Target, tubulin-specific chaperone A from Carpediemonas membranifera (possibly a single domain of it): MEKQLKIKLGVVKRTTKDVYSYHKEVEEETAKLPSFTDEFKIKQQKESIAESKLMVRDSKKRLGTALAELKAMVSDNIAVETSEDGAEVKKAIKEAEEAIAME

Starting binder, a nanobody of 122 residues: QVQLQESGGGSVQAGGSLKLSCAASGRTSKFREMGWFRQAPGQDREFVATIDRDGDTEYADSVKGRFTISRDNAKNTGYLQMNSLKPEDTAVYYCAASSFLAGGIVEGYDYWGQGTQVTVSS

Computed backbone of the complex, before any changes:
């Protein structure tokens, strides 16, 4: 039980970082696009932006699944609320929900 | 097809240094994380170090302070600088990569190299 909680918590925390990382990449690559004048480099940059956008969508989907599994485990085990891990779990859930909601 | 190719392995005396490289070839990939693992004969594959695209790193306790992981995103290449090498560092070293953070968990890595031998003599 406690090991499975830490595993699922870890997946949620890492996947939350993936969402933010790919979202930041989309923003940075899009901001750079007007600076390119070479047709080949413009095409490469557009393709890179499109790939990063797919990674945002996919990472949010992965996070949603991982978050649901973590929530189900917490809901079934009231002892988690009184453990040292309880505050960390609540923080991770809040951060994951914020990442999924990010536009 | 993405392929990972390690290089830089070899033999060195205890206290010496080696730098491993891992070059990705094939289609362009957005590796979120690159990592290094090692495996001595008869042992399980052991986590050594990871680095994400933003430069955040993690190390196994056994190598902290001696090994440094880095990456060059433009070249799709990762590096492992190994200093103060000890005989117990002797292993085949594998490069790994993933589109998502795997956290040093072997099953989370999508791509693996064939390995490079590192041998540290007393």
């Amino acid at each position: 039980m406690e090991k499975q909680l830490k595993i699922k918590l870890g997946v949620v925390k890492r996947t939350t970082k993936d969402v933010y990382s790919y979202h930041k990449e989309v923003e940075e690559e899009t901001a750079k696009l007007p600076s390119f004048t070479d047709e080949f480099k413009i095409k490469q940059q557009k393709e890179s932006i499109a790939e990063s956008k797919l990674m945002v969508r996919d990472s949010k989907k992965r996070l949603g699944t991982a978050l649901a599994e973590l929530k189900a485990m917490v809901s079934d085990n009231i002892a988690v609320e009184t453990s040292e891990d309880g505050a960390e779990v609540k923080k991770a859930i809040k951060e994951a929900e914020e990442a999924i909601a990010m536009e | 097809q993405v392929q990972l190719q390690e290089s830089g392995g070899g033999s060195v005396q205890a206290g010496g240094s080696l730098k491993l490289s891992c070059a990705a070839s094939g289609r362009t990939s957005k590796f979120r994380e690159m990592g290094w693992f090692r495996q001595a004969p008869g042992q399980d594959r052991e986590f050594v170090a990871t680095i994400d695209r933003d430069g955040d790193t993690e190390y196994a306790d056994s190598v902290k302070g001696r090994f440094t992981i880095s990456r060059d995103n433009a070249k799709n290449t990762g590096y492992l600088q190994m200093n103060s090498l000890k005989p117990e560092d002797t292993a085949v070293y594998y490069c790994a990569a993933s589109s998502f953070l795997a956290g040093g968990i072997v099953e989370g890595y999508d791509y693996w190299g064939q390995g490079t031998q590192v041998t540290v003599s007393s």

The site lay on the target's helices. One stretch ran from I7 and V11 through R14, K17, D18, S21 and Y22 to E25 and E29, and another supplied S48, E51, S52, M55, D58, S59 and R62. Residues are numbered sequentially along each chain, with no antibody numbering scheme. Every structure and binding outcome described here was predicted by a model, not measured.

All three loops of the starting binder reached this surface. In CDR1, K30 lay among the target's glutamates and serines, and R32 met its D18, S21 and Y22. In CDR2, R53 and D56 paired with opposite charges on the target. CDR3 contributed a backbone hydrogen bond from S99 and the nonpolar side chains of F100 and L101. This design was the first baseline, meaning the best design so far, on which each mutant was built and against which it was compared.

The mutant K30Q+L101Q gave a predicted loss. The binder's K30 had formed salt bridges with target E25 and E29 and hydrogen bonds with target S48 and S52, while its L101 had rested against target R14, K17 and D18. The mutant could not be placed confidently on the target. Glutamine has neither lysine's charge nor leucine's nonpolar tip, so either edit could have been responsible.

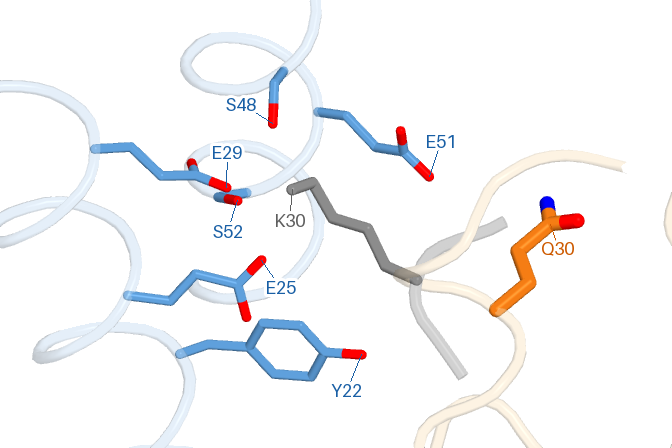
K30Q, with the old side chain in gray, the new one in orange and target Y22, E25, E29, S48, E51 and S52 in blue. Dashes in these pictures mark polar contacts in a single prediction; the discussion ignores those that don't recur across predictions.

R53E+A102S also scored below the baseline. The binder's R53 had made a salt bridge with target E25, and A102 in CDR3 had only grazed target R14. No reliable pose emerged, but turning an attractive charge pair into a repulsive one is a plausible cause, with the serine's share unknown.

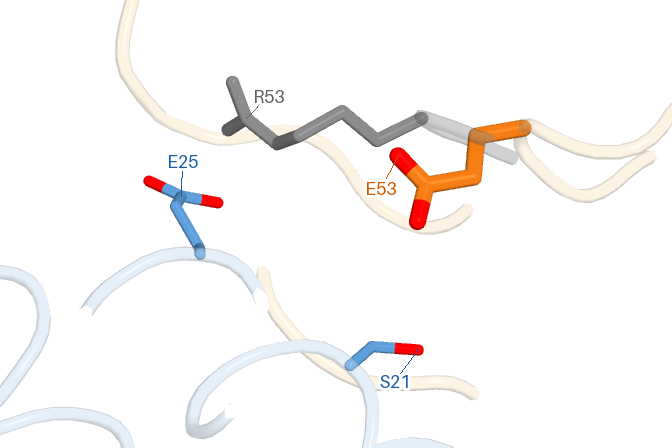
R53E with target S21 and E25.

R32I+D52Y+D56E was predicted to be damaging. Isoleucine could not reproduce the salt bridge to target D18 or the hydrogen bond to target S21 that R32 had made. In the binder's CDR2, D52 had lain at the edge of contact with target K17, and D56 had formed a salt bridge with it. The edits removed one of these acids and lengthened the other. The binding mode became uncertain, and the effects could not be separated.

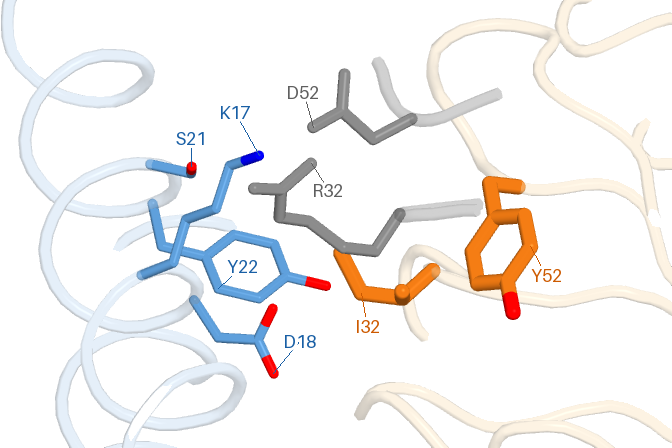
R32I and D52Y with target K17, D18, S21 and Y22.

K30R was predicted to be tolerated, scoring level with the baseline, which stayed as it was. Lysine's salt bridges and hydrogen bonds disappeared, and the arginine only packed against target E51. The contacts do not explain why this cost so little. Perhaps a positive charge near the target's glutamates was useful even without a fixed partner.

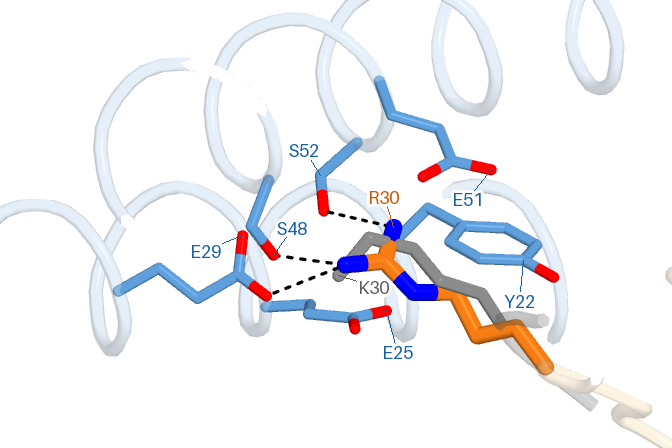
K30R with target Y22, E25, E29, S48, E51 and S52.

R53Y+G103M produced a large predicted loss. Tyrosine removed the charge that the binder had paired with target E25, and methionine added bulk where a CDR3 glycine had just brushed target R14. With no dependable pose to inspect, both the missing salt bridge and crowding of the loop remained possible explanations.

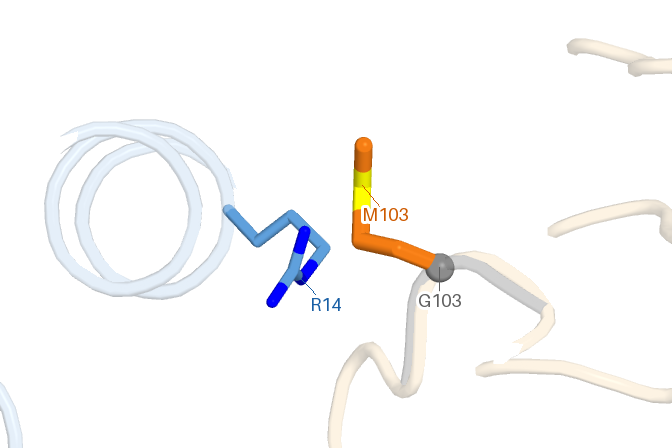
G103M near target R14, with the mutant laid onto the earlier design's pose.

S99P+L101F scored below the baseline. The backbone of the binder's S99 had hydrogen-bonded to target Y22. Proline restricts the backbone and lacks an amide hydrogen, so it may have disturbed that arrangement. Phenylalanine may also have fitted poorly where leucine had met target R14, K17 and D18. The complex was too uncertain to decide between these readings.

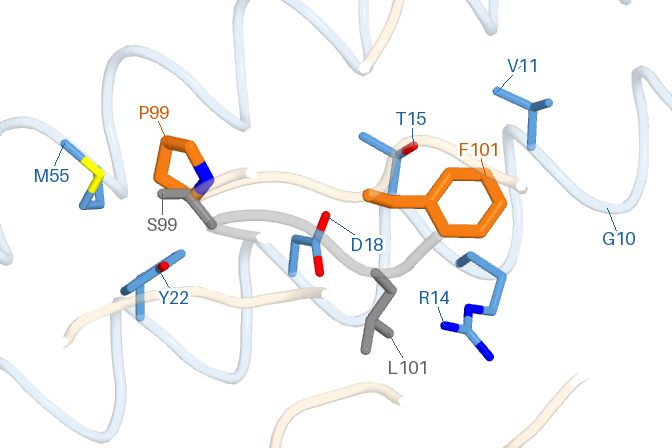
L101F and S99P with target G10, V11, R14, T15, D18, Y22 and M55.

G104P brought a large predicted gain and became the baseline. The glycine, in CDR3, had made no consistent contact with the target, and the proline did little more than graze target R14. So faint a contact hardly accounts for the result. A likelier inference is that exchanging the most flexible residue for the most constrained one held the loop in a shape that presented the binder's F100 and L101 well.

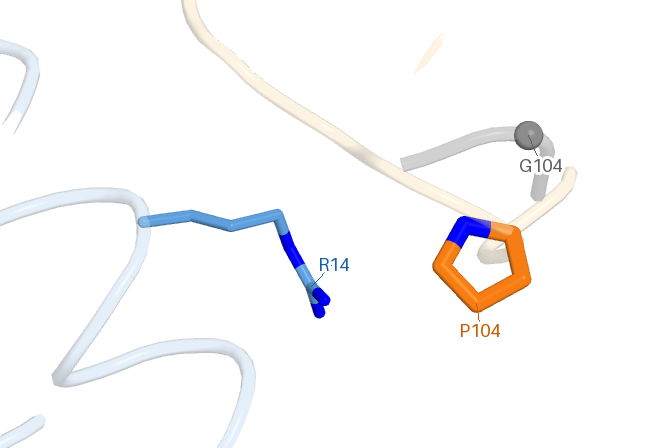
G104P with target R14.

R32Q+V106I+E107G was predicted to be advantageous, and all three edits were carried forward. In the baseline containing P104, the binder's R32 hydrogen-bonded to target S21 and packed against target Y22, but no longer bridged to target D18. Glutamine kept both contacts and added a hydrogen bond to D18, as suits an amide that can both donate and accept. Binder positions 106 and 107 stayed clear of the target before and after. They could still have influenced CDR3's shape, so the gain cannot be assigned to Q32 alone.

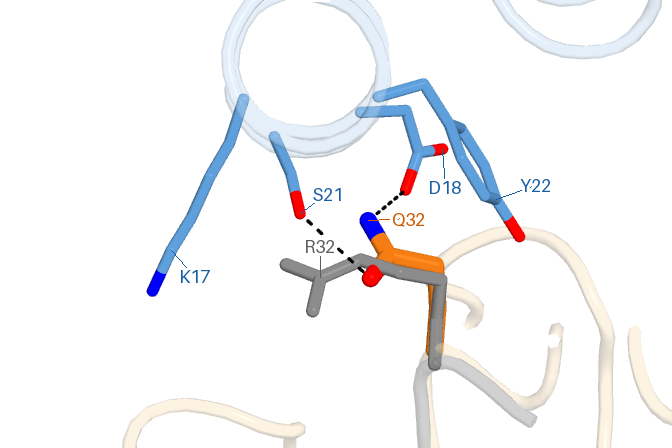
R32Q with target K17, D18, S21 and Y22.

S99K led to a predicted loss. The lysine preserved the backbone hydrogen bond to target Y22 and lay against target M55, but found no acidic partner. Elsewhere, the binder's K30 gained packing with target S48, while its D54 lost a salt bridge to target K17 and its F100 lost contact with target Y22. The longer side chain seems to have shifted the interface at the expense of existing contacts.

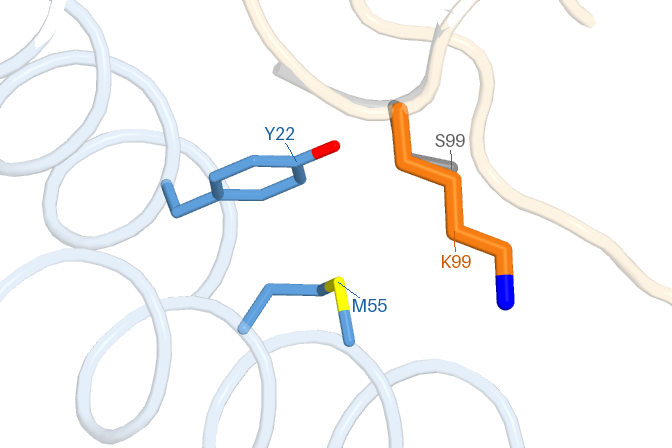
S99K with target Y22 and M55.

F31L+S99K scored above the baseline and replaced it. This time the binder's K99 formed a salt bridge with target E51 while keeping the backbone bond to target Y22, and its R53 gained a hydrogen bond to target S21. Neither phenylalanine nor leucine at CDR1 position 31 made steady contact with the target. Yet F31L was the only difference from the previous mutant, so it turned a predicted loss into a gain, perhaps by letting the loops settle differently. F31L was not tried alone, leaving open how much the lysine added.

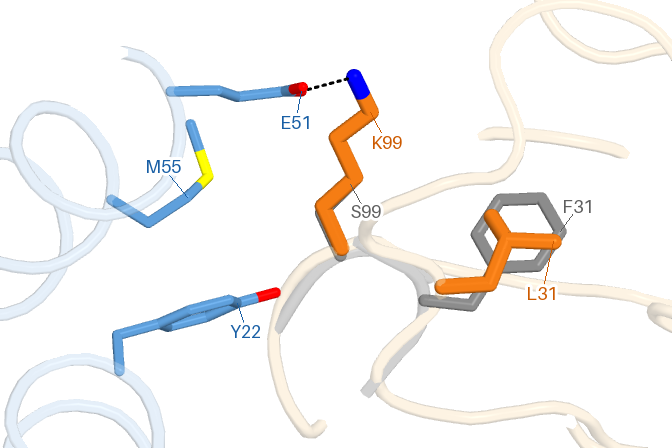
S99K and F31L with target Y22, E51 and M55.

D54E+K99R made no appreciable difference to the prediction and was not kept. Both edits conserved charge. Glutamate at binder position 54 maintained the salt bridge with target K17. Arginine at 99 retained the backbone bond to target Y22 but exchanged the salt bridge with target E51 for packing on target M55, which suggests that this particular charge pair was dispensable.

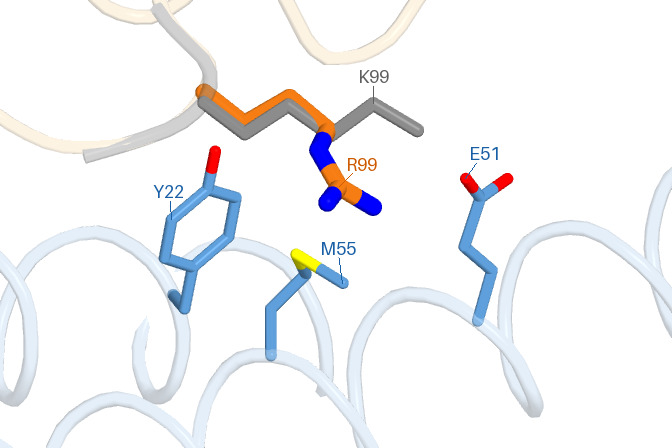
K99R with target Y22, E51 and M55.

D52P+F100A+G103N scored far below the baseline. By this stage the binder's D52 formed a salt bridge with target K17, and its F100 spanned target D18, Y22, M55, D58, S59 and R62. Alanine is much too small to cover that surface. However, the mutant also lost an acid and replaced the glycine beside target R14, and it yielded no trustworthy pose, so the missing ring was only one likely contributor.

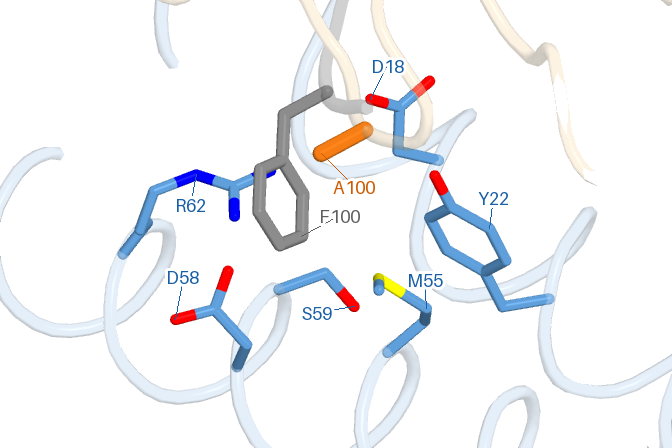
F100A with target D18, Y22, M55, D58, S59 and R62.

L101G was predicted to be damaging. Glycine kept the backbone hydrogen bond to target D18 and added one to target R14, but leucine's packing against target R14, K17 and D18 was gone. The binder's D54 gained some packing on target K17, while its S29 lost a hydrogen bond to target E51 and its F100 lost contact with target Y22. This single edit suggests that the side chain mattered in its own right. Charged residues have nonpolar stems, and a leucine can pack against them.

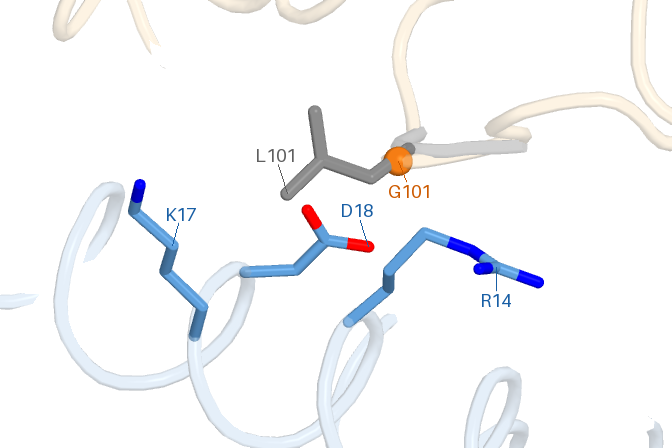
L101G with target R14, K17 and D18.

A large predicted loss followed from D52Y+R53M. The binder's D52 had paired with target K17, and its R53 with target E25 and S21. Neither uncharged replacement held any steady contact. The effect spread to other binder residues, as Q32 lost its hydrogen bonds to target D18 and S21, and D54 its salt bridge to target K17. The charged pair in CDR2 probably helped hold this whole side of the binder against the helix.

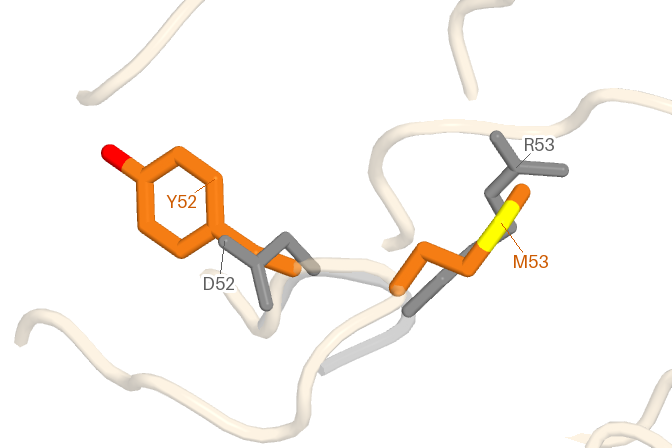
R53M and D52Y, with the old binder laid onto the new pose and no target residue close enough to be drawn.

F100W was predicted to be tolerated, with no clear gain, so phenylalanine stayed. Tryptophan packed against the same target residues, D18, Y22, M55, D58, S59 and R62. The patch apparently had room for a larger aromatic ring without rewarding the extra size.

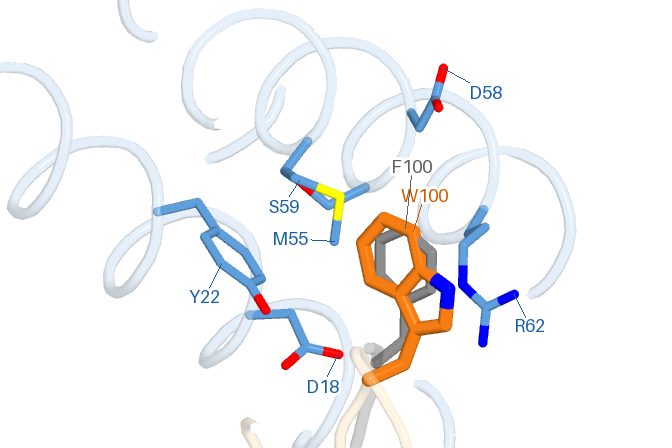
F100W with target D18, Y22, M55, D58, S59 and R62.

K30I+D52I was predicted to be severely damaging. Isoleucine at binder position 30 kept the backbone bond to target Y22 and packed on target E51 and M55, but gave up the salt bridges to target E25 and E29 and the hydrogen bonds to target S48 and S52. At binder position 52, the salt bridge to target K17 dwindled to a marginal touch. The binder's R27 picked up a salt bridge with target E51, while its R53 lost the bond to target S21 and its F100 lost contact with target D58. Nonpolar packing seemed a poor substitute for charge, though the two edits were not separated.

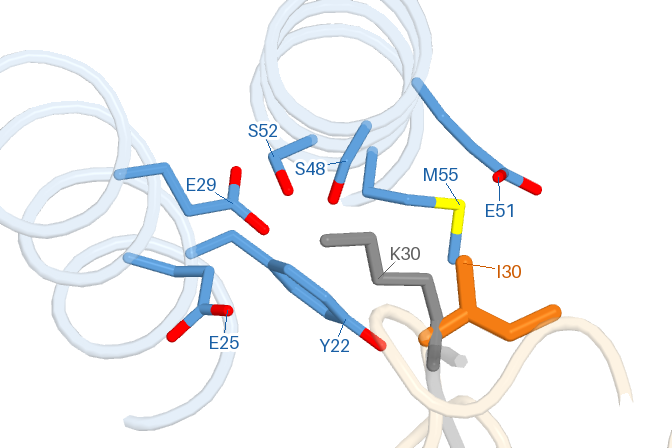
K30I with target Y22, E25, E29, S48, E51, S52 and M55.

S29H+F100D+L101K gave a large predicted loss. The binder's S29 had hydrogen-bonded to target E51, and F100 and L101 had provided its main nonpolar contacts. No confident complex was obtained. Judging from the baseline, the aspartate would have faced target D18 and D58, and the lysine target R14 and K17, so repulsion may have compounded the loss of packing.

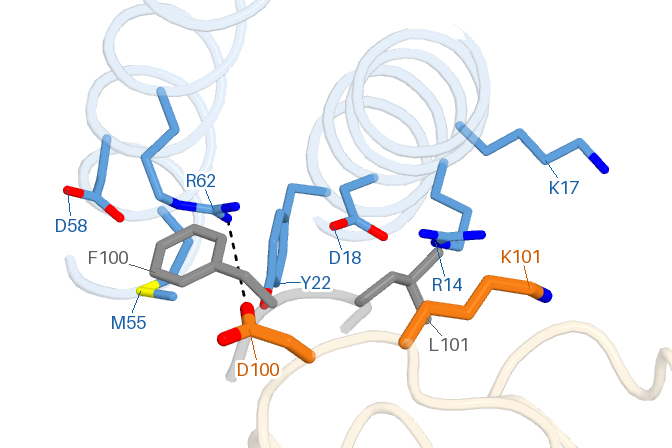
F100D and L101K with target R14, K17, D18, Y22, M55, D58 and R62.

The best design overall was the baseline carrying F31L+R32Q+S99K+G104P+V106I+E107G. It scored far above the starting nanobody, and its interface was predicted with confidence.

Final binder sequence: QVQLQESGGGSVQAGGSLKLSCAASGRTSKLQEMGWFRQAPGQDREFVATIDRDGDTEYADSVKGRFTISRDNAKNTGYLQMNSLKPEDTAVYYCAASKFLAGPIIGGYDYWGQGTQVTVSS

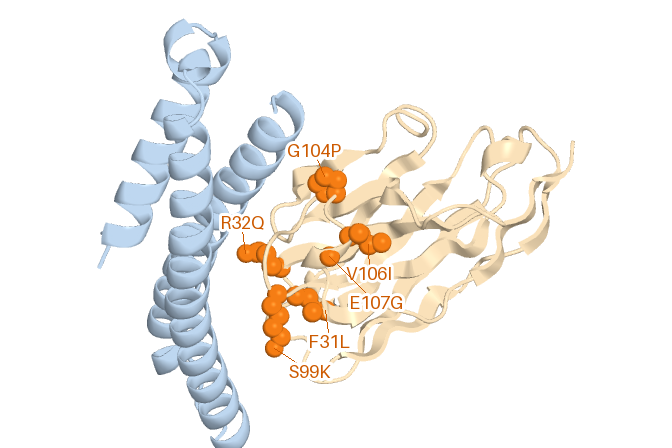
The whole final complex, with the target in pale blue, the binder in pale orange and the side chains that differ from the start as orange spheres.

For this target, the predictions favor a nonpolar CDR3 contact surrounded by matched charges. Binder position 100 suits an aromatic ring, phenylalanine or tryptophan, against target Y22, M55 and their neighbors. Position 101 suits leucine against target R14, K17 and D18. On the polar side, the favored binder has a positive residue at 30 near target E25 and E29, arginine at 53 facing target E25, and acids at 52, 54 and 56 around target K17. Glutamine at 32 fits target D18 and S21, although it was only tested alongside other edits.

The predictions also favor residues that make little or no contact, most clearly proline at binder position 104, and leucine at 31 when lysine occupies 99. They argue against glycine at 101 and against lysine at 99 with F31 still in place. On the less direct evidence of combined edits, they also discourage small or charged residues at 100 and 101, and removing or reversing the binder's charges at 30, 52 and 53.